# Substitutions in a minibinder against a Lichenicola CHAP domain-containing protein

The target was a CHAP domain-containing protein from Lichenicola sp.

Target sequence: MLKPTTSEFLKAASLGHERMSPTAGFFTVIMGNLNKDKAAAWLMSHAGLASSHECAKYVREALEAGGMNTAGRPRQAKDYGPFLQMSGFSKVSMQGYFPQKGDIVVIQSYPGGNPAGHVAFYTGMQWVSDYRQLDMVPGSLYRKAAPPMQVYRP

Starting binder sequence: NLSEDEREERIDEYLNITYELTLAEDVSALSELLAEVKKLSPEEKERFKREAREKIGKKGLSPRQQEILEDFISRL

In silico complex, binder last:
């Protein structure tokens, strides 16, 4: 029984690698997929119990943990919508809305509130930003002011 | 000297923290929170208790988590 030479082994490894790279199909699938589990896990290990006014930072870092390039992100949470759409997210109808893991809500500012607005990620069990939220809407003043909000789905 | 809005936000924050500590079954941290929630006015305490039951109590808590929540509310 003869052992393959080093050259024959390298050929076999090279051929196997080339045959496993269907670039066009792979690119299409990858561009449409955030690793939602990694993003959720990052948030659950870092988010606090109360707001620290860092919602955009936490959601951005979660998206990065999920494999997304965030170099084009805006500074303020309220401006995240176009950035998410450019990154492959789609708007979700707010009529009869039901959350799914990976959904991101972008909530506009209101007079007297945080001028940056708000952004949060749905982990599959709860909405999380810089803190773990009881509801999608962060509190009674947001509910009372009812600023525009929109959910984006990866 | 908190405004009405700031008083509402404080109650929202207490509700949120109560929910998280109930999920974690962190009775020690809930005892620390209880001291702060007890400082609310009687009317604010009644709002807190009502909303805690409506918003937290209906989140599909385990029997143990539900017991922890009701014990917390009962001590206000």
């Amino acid at each position: 029984m003869l052992k393959p030479t080093t050259s024959e082994f390298l050929k076999a490894a090279s051929l196997g690698h080339e045959r496993m790279s269907p670039t066009a199909g792979f690119f299409t699938v990858i561009m449409g997929n955030l690793n939602k589990d990694k993003a959720a896990a990052w948030l659950m290990s870092h988010a606090g119990l109360a707001s620290s006014h860092e919602c955009a930072k936490y959601v951005r870092e979660a998206l990065e943990a999920g494999g997304m390039n965030t170099a084009g992100r805006p500074r303020q949470a309220k401006d995240y919508g176009p950035f998410l759409q450019m990154s492959g997210f789609s708007k979700v109808s707010m009529q009869g809305y039901f959350p799914q893991k990976g959904d991101i809500v972008v909530i506009q500012s209101y007079p007297g509130g945080n001028p940056a607005g708000h952004v949060a990620f749905y982990t599959g069990m709860q909405w999380v930003s810089d803190y773990r939220q009881l509801d999608m809407v962060p509190g009674s003043l947001y509910r009372k002011a009812a600023p525009p909000m929109q959910v984006y789905r990866p | 000297n908190l405004s009405e809005d700031e008083r509402e936000e404080r109650i929202d924050e207490y509700l949120n923290i109560t929910y998280e500590l109930t999920l974690a079954e962190d009775v020690s941290a809930l005892s620390e929170l209880l001291a702060e929630v007890k400082k609310l006015s009687p009317e604010e305490k009644e709002r807190f208790k009502r909303e805690a039951r409506e918003k937290i109590g209906k989140k599909g808590l385990s029997p143990r988590q539900q017991e922890i929540l009701e014990d917390f509310i009962s001590r206000l």

All structures and binding effects here were predicted by computation, and none was measured in an experiment.

## Helix 1 and the loop after helix 3

Trial 1 made the substitutions E8→D/L21→I in helix 1 of the starting binder, and predicted affinity fell. E8 had hydrogen-bonded to target S140, rested against L141 and formed a salt bridge with K144. Aspartate kept the charge but, being one carbon shorter, only grazed S140 and L141. I21 also lost the faint contact that leucine had made with target L49. Lost reach at position 8 was a plausible cause, though the two effects could not be separated.

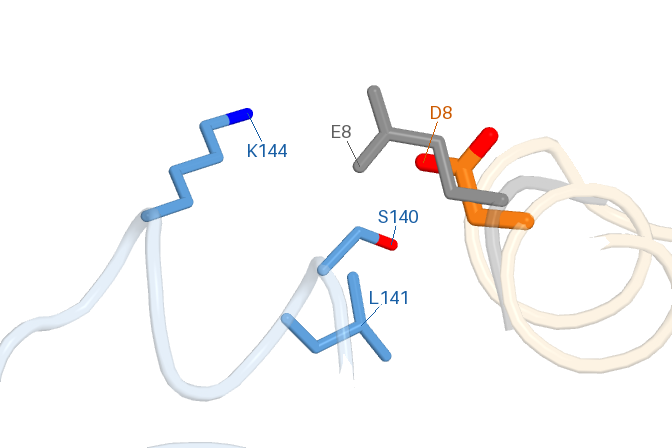
E8→D near target S140, L141 and K144, with the old side chain in gray, the new one in orange and target residues in blue. In every panel, a dashed line is a polar contact in that particular model; some don't hold up in repeat predictions, and the text doesn't count them.

The starting design remained the current lead for trial 2, where E20→H/K59→L gave weaker predicted binding. In helix 1, H20 kept the contacts with target L49, Q126 and R132 and reached Q133, but the salt bridge to R132 was gone. In the loop after helix 3, K59 had hydrogen-bonded to the backbone of target L134 and paired with D135. A leucine side chain can do neither, and L59 only brushed the surface. The binder shifted, and new contacts elsewhere, including a hydrogen bond from binder K55 to target S140, apparently did not offset the losses.

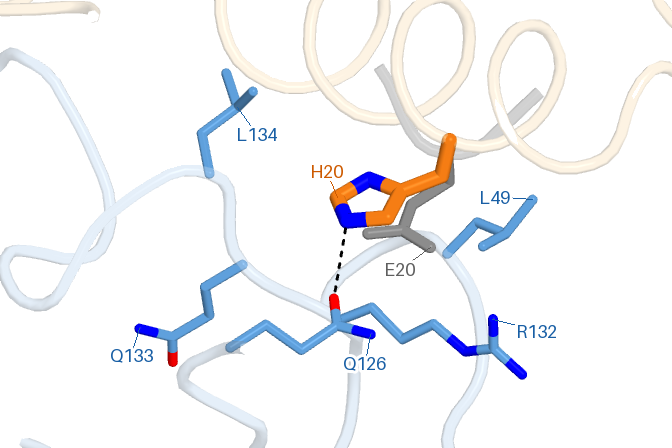
E20→H with target L49, Q126, R132, Q133 and L134.

In trial 3, E9→W was predicted to destabilize the complex. This helix 1 glutamate had lain against target L141, whereas tryptophan left that contact and barely reached target H53. A large hydrophobic ring helps only if it finds a surface to cover, and this one seemed not to.

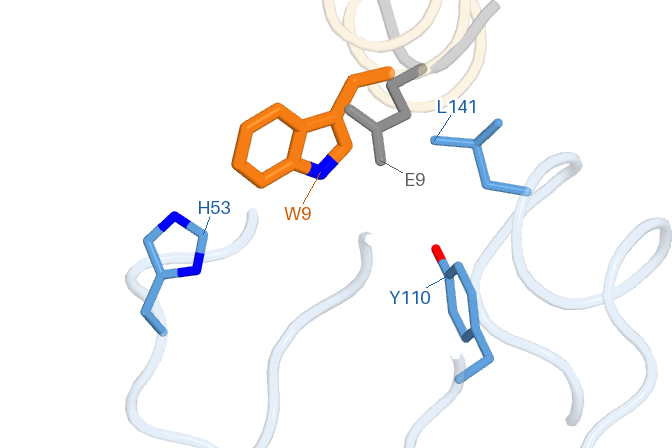
E9→W with target H53, Y110 and L141.

Trial 4 combined E9→L/E20→R, and predicted affinity dropped sharply. The variant could not be placed reliably on the target, so its contacts were unknown. Arginine put a positive charge where E20 had paired with target R132, making repulsion a reasonable guess, although leucine at position 9 may also have contributed.

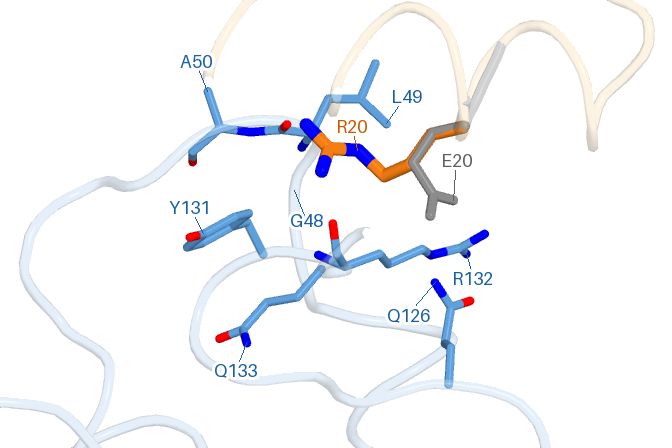
E20→R, laid onto the earlier design's pose, with target G48, L49, A50, Q126, Y131, R132 and Q133.

## The face toward target L49, R132 and L134

With Y19→M in helix 1, trial 5 gave much lower predicted affinity. Methionine still lay against target L134, as tyrosine had, but the salt bridge between binder K59 and target D135 disappeared. The broad, rigid ring may have supported this part of the interface in a way that a flexible chain could not.

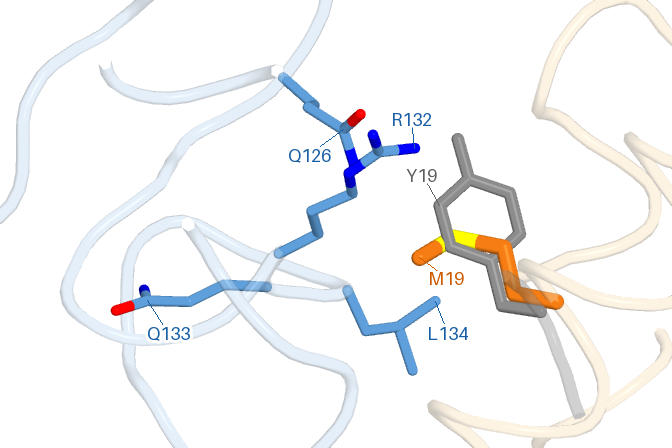
Y19→M with target Q126, R132, Q133 and L134.

Trial 6 introduced E9→H/E20→A, which was predicted to destabilize the complex severely. H9 made no lasting contact with the target, and A20 retained only a slight touch on target L49, losing Q126 and R132. Binder N16, one helical turn away, also lost its hydrogen bonds to the backbone of target L49 and R132. The damage thus extended beyond the substituted residues, perhaps because a polar side chain at position 20 had helped seat the helix.

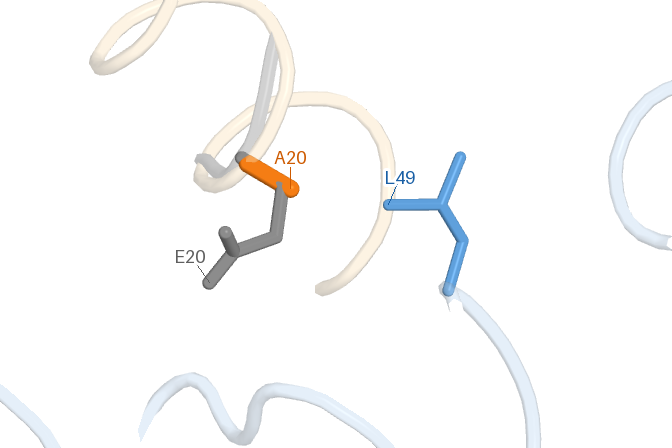
E20→A with target L49, the old binder laid onto the new pose.

Predicted binding was far weaker for N16→R/K55→D in trial 7, and no dependable binding arrangement emerged. N16, in helix 1, had hydrogen-bonded to the backbone of target L49, R132 and L134 while nestling against Y131 and Q133. A small amide suits such a site because it both donates and accepts hydrogen bonds at close range, and arginine probably could not fit the same way. The accompanying charge reversal in helix 3, beside target L134 and R143, left the cause unresolved.

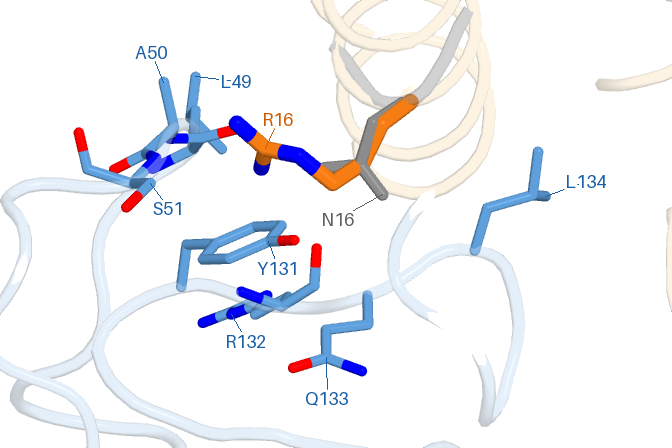
N16→R, laid onto the earlier design's pose, with target L49, A50, S51, Y131, R132, Q133 and L134.

## The helix 1 contacts with target L141 and L134

Trial 8 paired E9→K/Y19→I, and predicted affinity decreased steeply. The position of the binder became uncertain, leaving no new contacts to interpret. The pair had reversed a charge next to target L141 and replaced the ring against target L134 with a smaller, branched side chain. The second change echoed trial 5, but either could have been responsible.

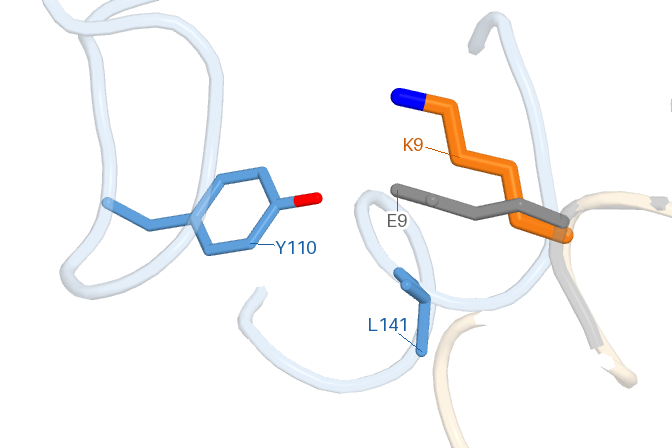
E9→K, laid onto the earlier design's pose, with target Y110 and L141.

In trial 9, E8→R alone made predicted binding much weaker, with no trustworthy model of the complex. Glutamate had bonded to target S140 and K144, and arginine brought a positive charge toward both K144 and nearby R143. Together with trial 1, this suggested that the position needed both the charge and the length of glutamate.

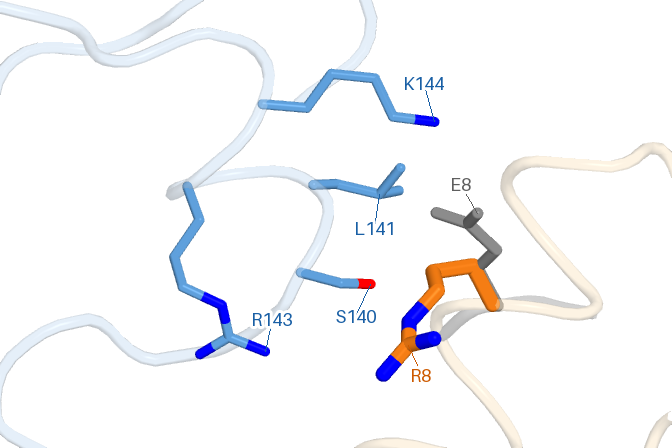
E8→R, laid onto the earlier design's pose, with target S140, L141, R143 and K144.

For D5→P/Y19→Q in trial 10, predicted affinity was far lower, and the binder again lacked a well-defined placement. D5 had touched target L141 from the start of helix 1, where proline could have altered the local backbone. Glutamine at position 19 removed the aromatic surface against target L134. This trial could not distinguish the two.

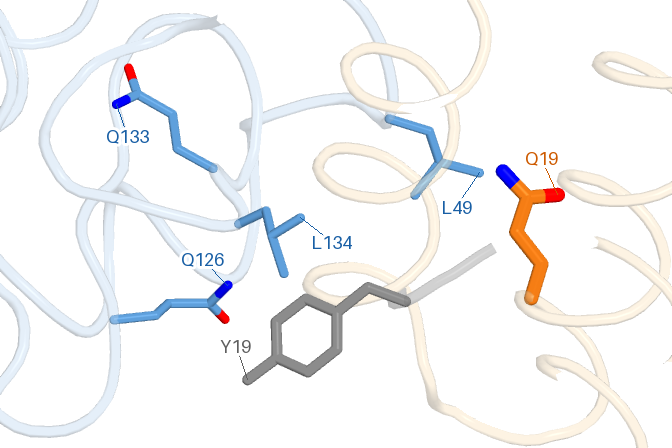
Y19→Q, laid onto the earlier design's pose, with target L49, Q126, Q133 and L134.

## Helix 3 and the second half of helix 1

Trial 11 made E25→A/K55→Q, and predicted affinity rose. Position 25, in a binder loop, had no persistent target contact before or after. In helix 3, K55 had rested on target L134 while holding its positive charge close to R143. Neutral glutamine kept the L134 contact without that clash of like charges. Relief of repulsion was the likeliest explanation, but neither substitution was tested alone. Both were carried forward in the current lead.

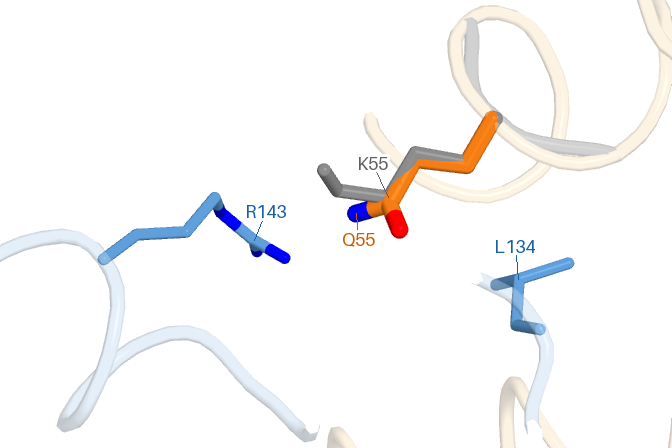
K55→Q with target L134 and R143, the old binder laid onto the new pose.

Trial 12 applied Y19→Q by itself to the current lead, and predicted affinity fell steeply. No reliable bound structure was obtained. Losing the tyrosine was therefore damaging even without the proline of trial 10. Since hydrophobic methionine had also fared poorly, the shape of the ring against target L134 probably mattered as well as its nonpolar surface.

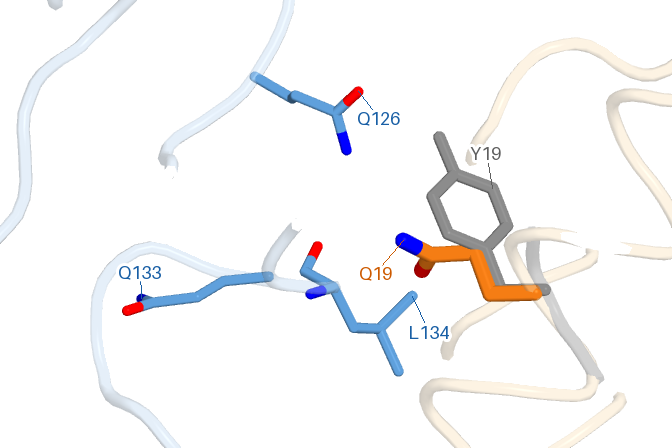
Y19→Q, laid onto the earlier design's pose, with target Q126, Q133 and L134.

In trial 13, E13→N was predicted to destabilize the complex greatly. E13, in the middle of helix 1, had been in contact with target A50, whereas the variant could not be positioned with any certainty. Asparagine is shorter, uncharged and less favorable in a helix, and any of these differences could have mattered.

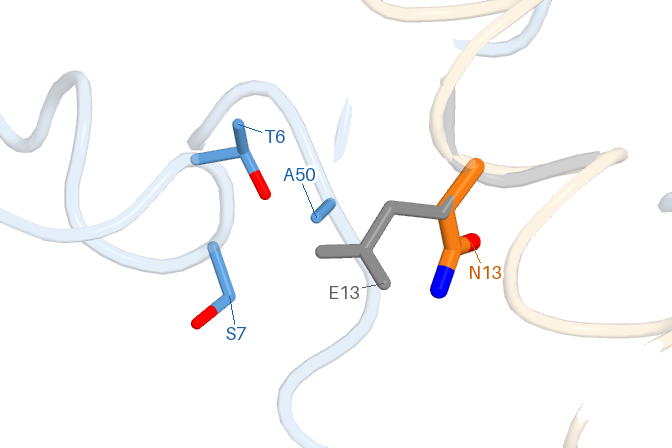
E13→N, laid onto the earlier design's pose, with target T6, S7 and A50.

Trial 14 placed a larger residue at the same site, E13→Y, and predicted binding was again far weaker. Tyrosine kept the contact with target A50, so the contacts did not explain the loss. Both replacements had removed a negative charge, which hinted at a role for it, although E13 had shown no salt bridge to the target.

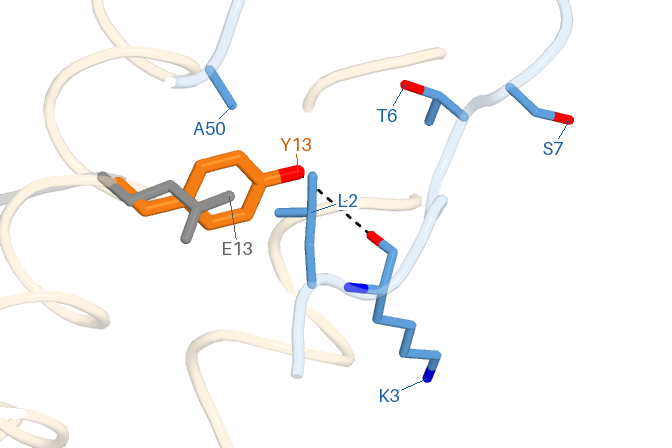
E13→Y with target L2, K3, T6, S7 and A50.

With E20→N in trial 15, predicted affinity increased. Asparagine preserved the contacts with target L49 and R132 and the hydrogen bond to Q126. It gave up the salt bridge to R132 but gained a hydrogen bond to that residue's backbone. Unlike a charged carboxylate, an amide can donate hydrogen bonds, and it costs less to remove from water, which may have favored the exchange. The earlier variants at position 20 had thus not shown that a negative charge was required. N20 joined A25 and Q55 in the current lead.

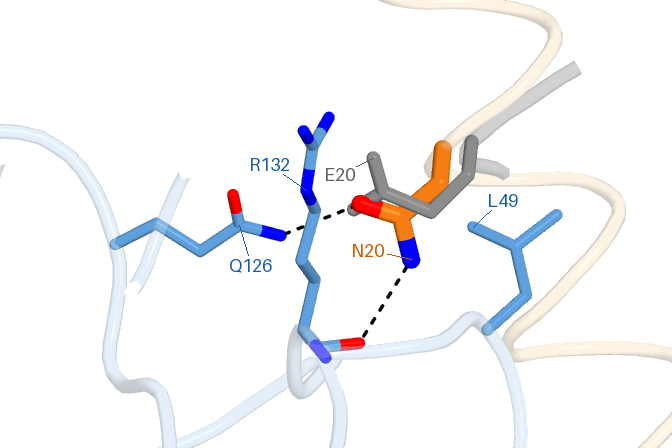
E20→N with target L49, Q126 and R132.

Trial 16 tested E9→T/E51→D, and predicted affinity was essentially unchanged. T9 only skimmed target L141, and D51, in helix 3, lost the marginal contact that glutamate had made with target R143. Both contacts appeared peripheral, though opposing effects could not be excluded. Neither substitution was kept.

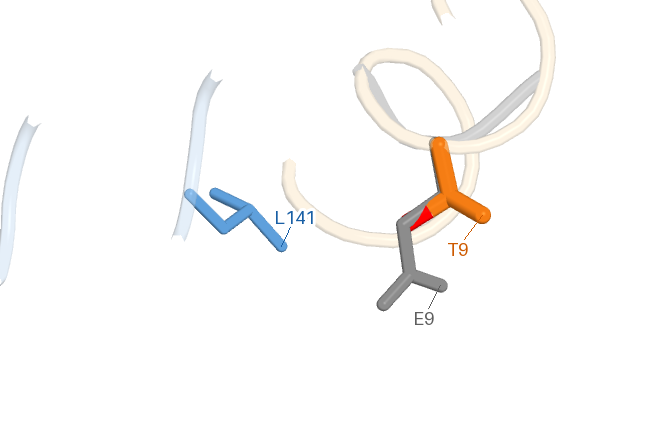
E9→T with target L141.

## The interface as a whole

The best design was the one from trial 15, carrying E20→N/E25→A/K55→Q. Its predicted affinity was far higher than that of the starting binder, and its interface was modelled with confidence.

Final binder sequence: NLSEDEREERIDEYLNITYNLTLAADVSALSELLAEVKKLSPEEKERFKREAREQIGKKGLSPRQQEILEDFISRL

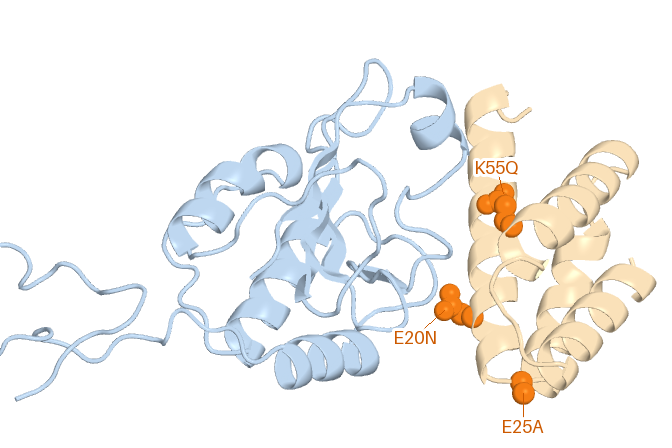
The final complex, with the target in pale blue, the binder in pale orange and side chains that differ from the start as orange spheres.

The predictions favor a binder whose helix 1 runs from target S140 and L141 to the loops bearing L49 and L134. At the S140 end, they favor glutamate at binder position 8, which kept its hydrogen bond to S140 in the final design, although the salt bridge to K144 was no longer seen. Binder D12, never varied, also hydrogen-bonded to S140. Farther along, they favor glutamate at 13 and small amides at 16 and 20 that can bond to the target backbone, with the clearest evidence at 20.

Around target L134, the preferred binder residues are tyrosine at 19, neutral glutamine at 55 and a lysine at 59 that reaches target D135, though 55 and 59 were changed only in pairs. The untested binder residues I17 and I56 supplied nonpolar contact with target L49 and L134, respectively.

The predictions argue against positive charge facing target R132, R143 or K144, against losing the ring at binder position 19, and against shortening 8 or trimming 20 to alanine. Position 9 appeared to tolerate threonine but not tryptophan. Overall, they favor well-placed hydrogen bonds and compatible charges over added bulk.